Side-chain changes in a minibinder against PTS fructose transporter subunit IIB

The target was PTS fructose transporter subunit IIB from Bacillota.

Target sequence: MMIVAVTGCMMGIAHSHMAAAALKKIAEGRGFQIAVEVQGGIGISYELKPEDIEKADLVIIASDIKIKKEDRFAGKPVCKVKVAEAVKQPGRVLDKGLELLNKWRKDK

Starting binder sequence: SKREERFIRRVQRAIARGFEALEERGESPRLIRAVIEMADFLIFLVEREIRKADTRRLRKLRQDVKDFKEWVEGLQ

Modelled complex:
Amino acid sequence: MMIVAVTGCMMGIAHSHMAAAALKKIAEGRGFQIAVEVQGGIGISYELKPEDIEKADLVIIASDIKIKKEDRFAGKPVCKVKVAEAVKQPGRVLDKGLELLNKWRKDK
Amino acid sequence: SKREERFIRRVQRAIARGFEALEERGESPRLIRAVIEMADFLIFLVEREIRKADTRRLRKLRQDVKDFKEWVEGLQ
């Protein structure tokens, strides 16, 4: 299972980085592969590789802002949450994403 | 202002470097303490700038650094 995620924060980068760390920790702790891109006031960090996006089974967008380059995820199941939820309850965010993925696969 | 904008970006970049160091080198007690010390210095710098010109953006930045510090302290 490959997950890609993008975190974004309106005023700074601390919360987007904290969300990225939390999502990475919970996903890896559950045995998933994950790559997380951070968008903020200083630009894009850890930009997702095209090959990782193509392999991705699930996209998580944890952002308080409209993220840049969202069109890269066209045709993928996308779970959208707020930054604070990913920081405080990353397990619930992952559960929501997995539920969305399950529904997506049933619609095939 | 241009000066305030440059200062804000420098502080934000320092925060990003703190996260990067923890990810790349691991969360050793020594590195965690060093990052906390950096966060304290950044808070001092932001508070000094607020005394020169108190703006909403600088107050938000101060809170961003405080949230960063609290998060790093939770790694101990």

All structures and effects on binding described here came from a model, and none was tested experimentally.

The variant Phe19→Leu/Lys60→Glu was predicted to bind far more weakly than the starting design, and the model could not place it reliably on the target. Phe19, in binder helix 1, had rested against target Ala14, His17 and Met18, while Lys60, in helix 3, had lain against target Met11. Leucine offers less surface than an aromatic ring and glutamate reverses the charge, so either change could have been responsible.

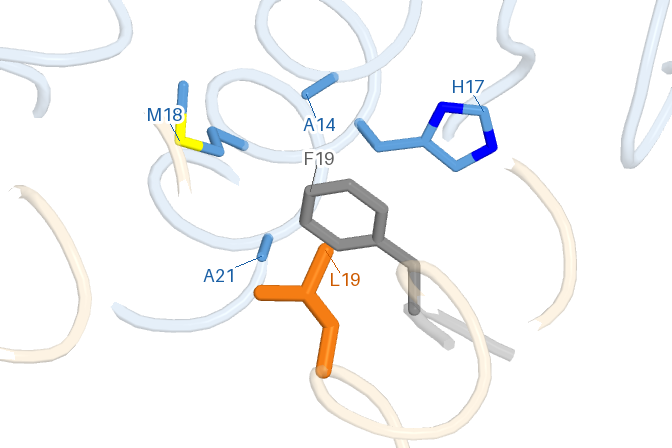
Phe19→Leu near target Ala14, His17, Met18 and Ala21, with the old side chain in gray, the new one in orange and target residues in blue. Each close-up shows one of several predicted models, with close polar atoms joined by dashes; the discussion ignores those that don't recur across predictions.

Gln12→Leu, in helix 1, was expected to enhance affinity and became the parent for further changes. Glutamine had touched target Ile13 and hydrogen-bonded to the backbone of target Met11. Leucine gave up that bond but nestled against target Gly12, Ile13, Gly41 and Ile42. Covering this nonpolar loop surface probably outweighed both the lost bond and a lost contact between binder Ile15 and target Ala14.

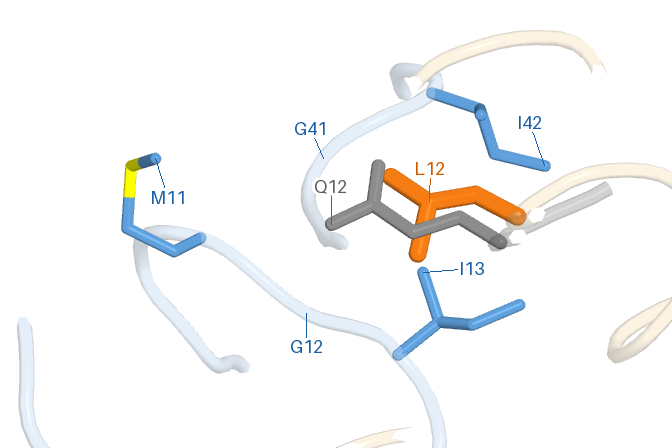
Gln12→Leu beside target Met11, Gly12, Ile13, Gly41 and Ile42.

With Ile15→Lys, also in helix 1, the design ranked far worse and had no dependable binding geometry. The isoleucine had leaned on target Ile13, and a charged side chain was probably a poor partner for that hydrophobic residue.

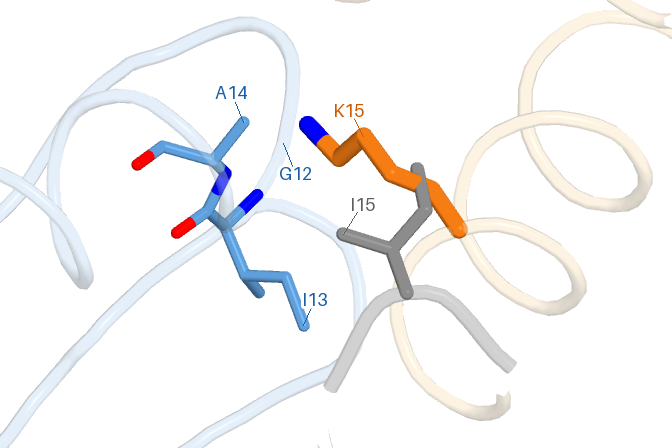
Ile15→Lys beside target Gly12, Ile13 and Ala14.

Glu23→Met made binding much less likely, by the model, which found no convincing complex. Glu23, further along helix 1, had formed a salt bridge with target Lys24. Methionine is uncharged and cannot form that pair, which plausibly explained the loss.

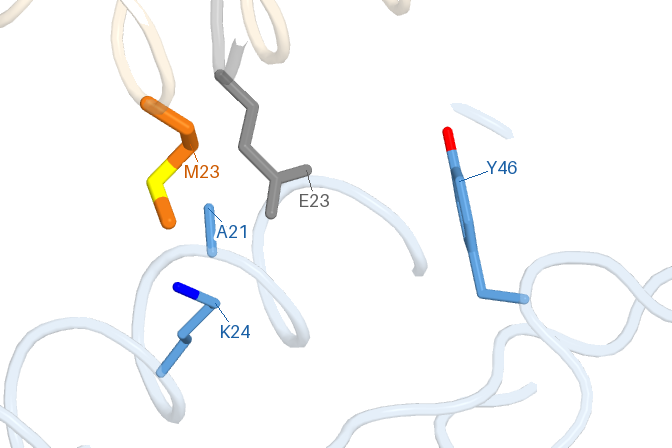
Glu23→Met near target Ala21, Lys24 and Tyr46.

The modelled interface improved with Glu20→Gln/Lys60→Ala, and both changes were carried forward. Binder residue 20, in helix 1, only grazed target Tyr46 before and after. Lys60 had no persistent target contact in the parent, and alanine just reached target Met11. These faint contacts did not explain the gain, and neither change could be credited alone.

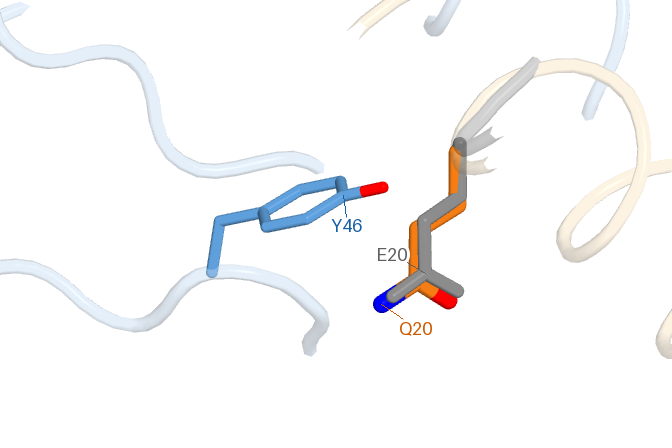
Glu20→Gln next to target Tyr46.

Arg13→Leu/Ala60→Val was expected to reduce affinity sharply, leaving the binder's placement uncertain. Arg13, in helix 1, had lain against target Ile42, and Ala60 had brushed target Met11. Leucine may have lacked arginine's reach, or branched valine may have crowded the target, but the two effects were not separated.

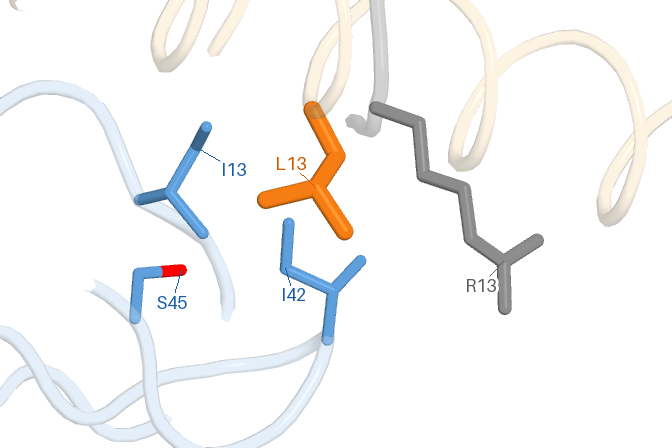
Arg13→Leu, overlaid on the parent's pose, near target Ile13, Ile42 and Ser45.

Trp71→Tyr, in helix 3, ranked far below the parent and gave no trustworthy bound structure. Tryptophan had rested on target Met18. Methionine pairs well with aromatic faces, and tyrosine's smaller, more polar side chain may have covered it less well.

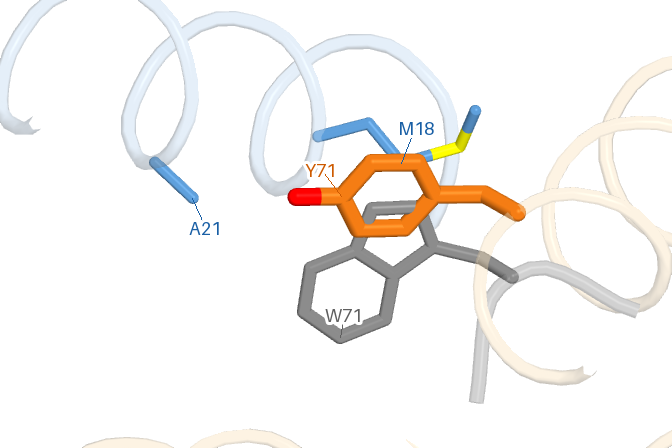
Trp71→Tyr beside target Met18 and Ala21.

For Asp67→Arg/Phe68→Lys, both in helix 3, the model predicted much weaker binding and settled on no clear arrangement. Asp67 had pressed against target His15 and hydrogen-bonded to it, whereas Phe68 had only skimmed target Ala14. Arginine cannot stand in for a carboxylate as a hydrogen-bond acceptor, and lysine may have disturbed the binder's own packing; either could have mattered.

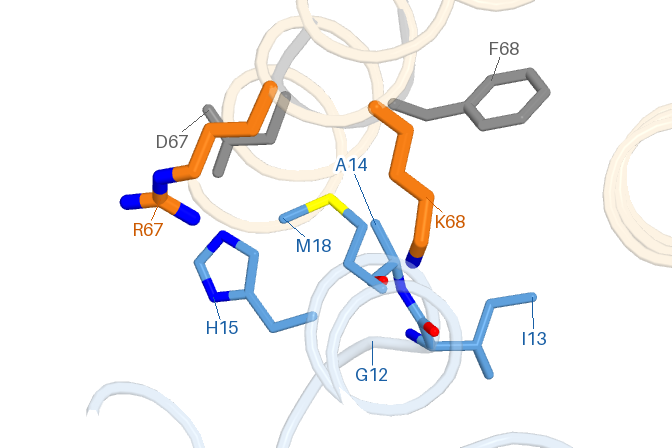
Asp67→Arg/Phe68→Lys, overlaid on the parent's pose, near target Gly12, Ile13, Ala14, His15 and Met18.

The modelled interface deteriorated greatly with Arg9→Gln/Phe19→Tyr, both in helix 1. Arg9 had been at the fringe of target Gly41 and Ile42, and glutamine hydrogen-bonded to the Gly41 backbone. Tyr19 stayed against target Ala14 and His17 and bonded to the Ala14 backbone, but lost phenylalanine's contact with target Met18. The new hydrogen bonds evidently did not compensate for what was lost, although the harm could not be assigned to one change.

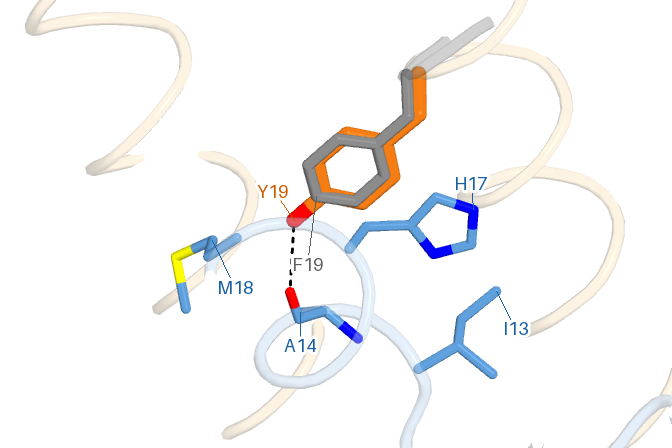
Phe19→Tyr among target Ile13, Ala14, His17 and Met18.

Phe19→Ser alone was predicted to bind far more weakly, with no credible docking position. Serine is too small and polar to fill the space against target Ala14, His17 and Met18. Together with the leucine and tyrosine variants, this suggested that the site suited a large, wholly nonpolar ring.

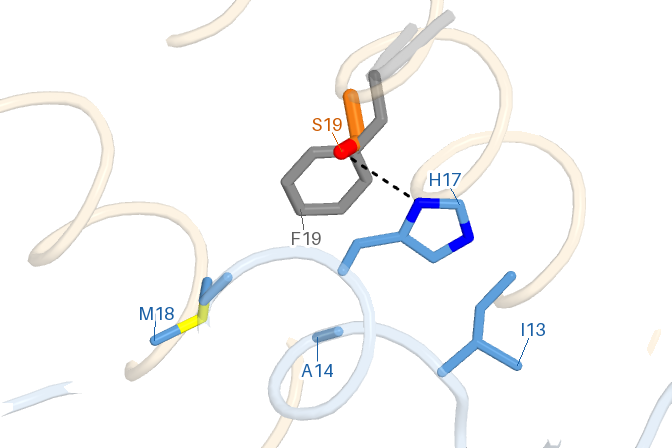
Phe19→Ser among target Ile13, Ala14, His17 and Met18.

Asp67→Glu ranked worse than the parent. Glutamate kept both the hydrogen bond and the close contact with target His15, so the contacts did not account for the decline. The longer, more flexible side chain may have been costlier to hold in place.

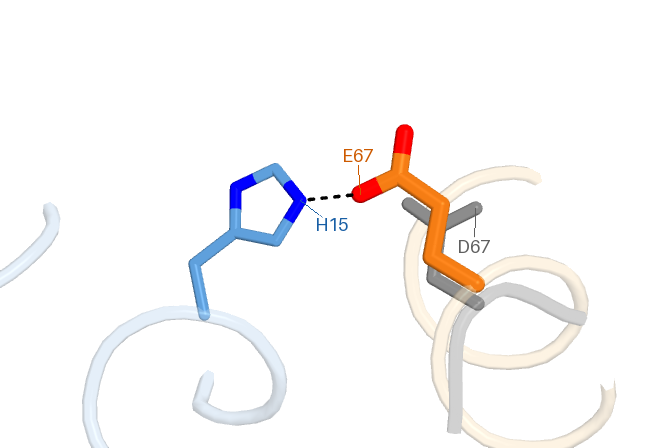
Asp67→Glu facing target His15.

The reversion Leu12→Gln was expected to reduce affinity. Glutamine still touched target Ile13 and Ile42 but lost leucine's contacts with target Gly12 and Gly41. Binder Arg9 moved against target Ile42 and binder Ile15 regained target Ala14, yet these did not make up the difference, supporting a preference for a nonpolar residue at position 12.

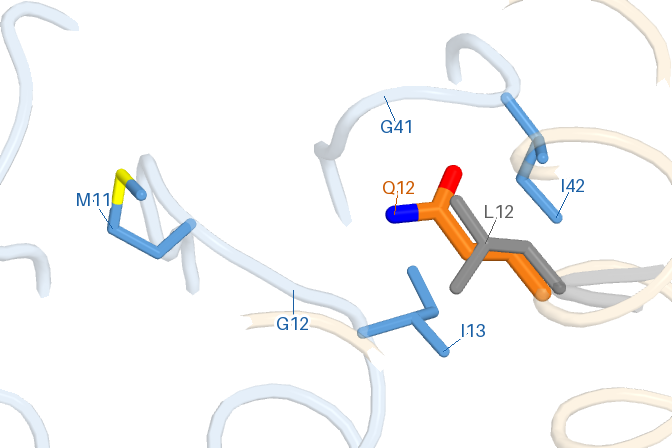
Leu12→Gln beside target Met11, Gly12, Ile13, Gly41 and Ile42.

By the model, Glu23→Gln/Phe68→Leu was much less likely to bind. Gln23 lost the salt bridge to target Lys24 and found no lasting partner, while Leu68 skimmed target Ala14 as phenylalanine had. As with methionine at position 23, the missing negative charge was a likely cause, though an effect of Leu68 could not be excluded.

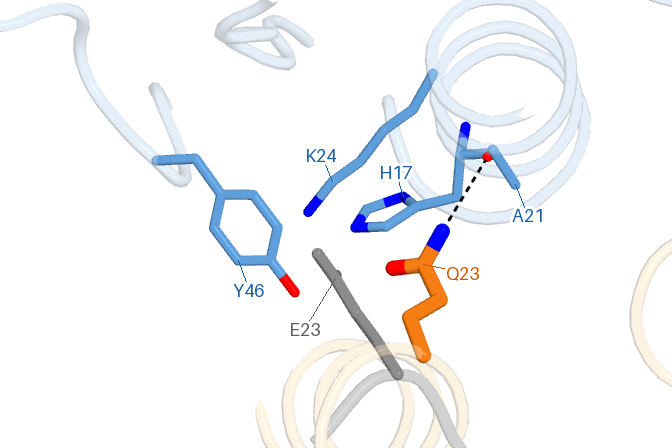
Glu23→Gln near target His17, Ala21, Lys24 and Tyr46.

Ala16→His, in helix 1, was predicted to bind more tightly and became the new parent. Alanine had made only glancing contact with target Ile13, His17 and Ile42. Histidine hydrogen-bonded to target His17 and fitted against that residue and target Ile42 and Tyr46. Its ring apparently filled vacant space while supplying a polar partner for the target's histidine.

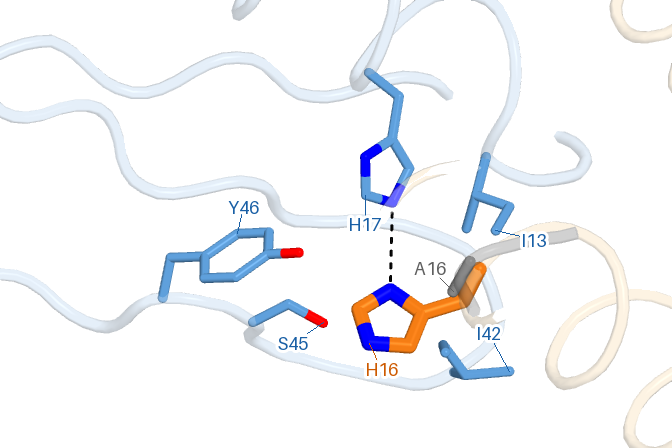
Ala16→His among target Ile13, His17, Ile42, Ser45 and Tyr46.

Trp71→Tyr, repeated in this parent, again ranked far worse, and the complex was poorly defined. Tryptophan had still been lying on target Met18, and the added contacts of binder His16 apparently could not offset its replacement.

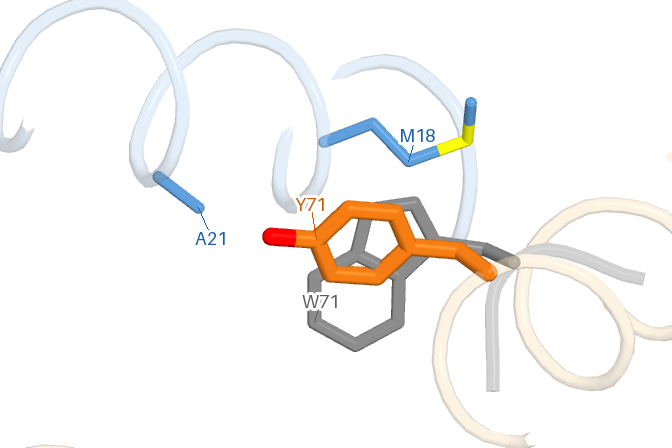
Trp71→Tyr in the His16 parent, beside target Met18 and Ala21.

Ala53→Lys, in a binder loop, was expected to lower affinity greatly and yielded no reliable complex. Ala53 had no consistent contact with the target, so the interface offered no explanation. An indirect effect on the binder's fold was possible.

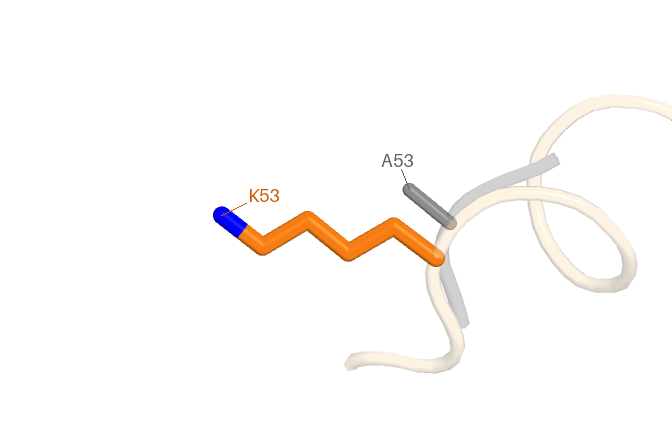
Ala53→Lys, overlaid on the parent's pose, with no target residue close enough to be drawn.

The best design overall carried Gln12→Leu/Ala16→His/Glu20→Gln/Lys60→Ala. It ranked far better than the starting design, and its interface was predicted with confidence.

Final binder sequence: SKREERFIRRVLRAIHRGFQALEERGESPRLIRAVIEMADFLIFLVEREIRKADTRRLRALRQDVKDFKEWVEGLQ

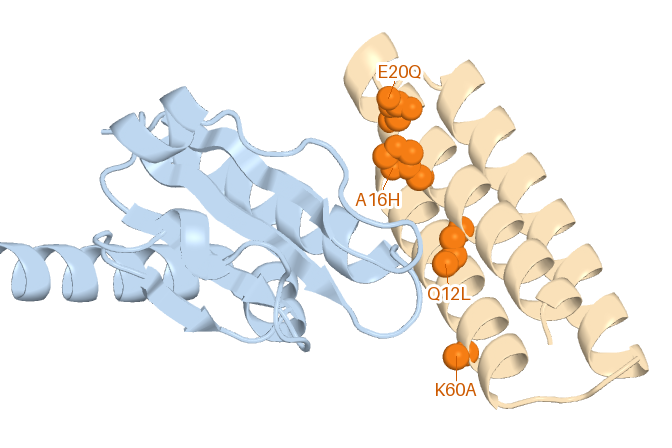
The final complex, with the target in pale blue, the binder in pale orange and side chains that differ from the start as orange spheres.

For this target, the predictions favored a largely nonpolar face on binder helix 1: Leu12 over the target loops bearing Ile13 and Ile42, Ile15 against target Ile13, and Phe19 against target Ala14, His17 and Met18. They also favored the polar ring of binder His16 between target His17, Ile42 and Tyr46, and the negative charge of binder Glu23 opposite target Lys24. Binder Arg13 lay on target Ile42 but was never changed alone.

On helix 3, they favored the large ring of Trp71 on target Met18 and the short carboxylate of Asp67 at target His15. In the final model, binder Ala60 rested against target Met11, although its benefit was not isolated. Binder Asp64, never varied, sat against target Gly12 and Ala14 and hydrogen-bonded to the backbone of target Ile13 and Ala14.

The predictions argued against shrinking the binder's aromatic residues at 19 and 71, placing glutamine at 12 or lysine at 15, neutralizing Glu23, lengthening Asp67, and introducing lysine at 53, away from the interface.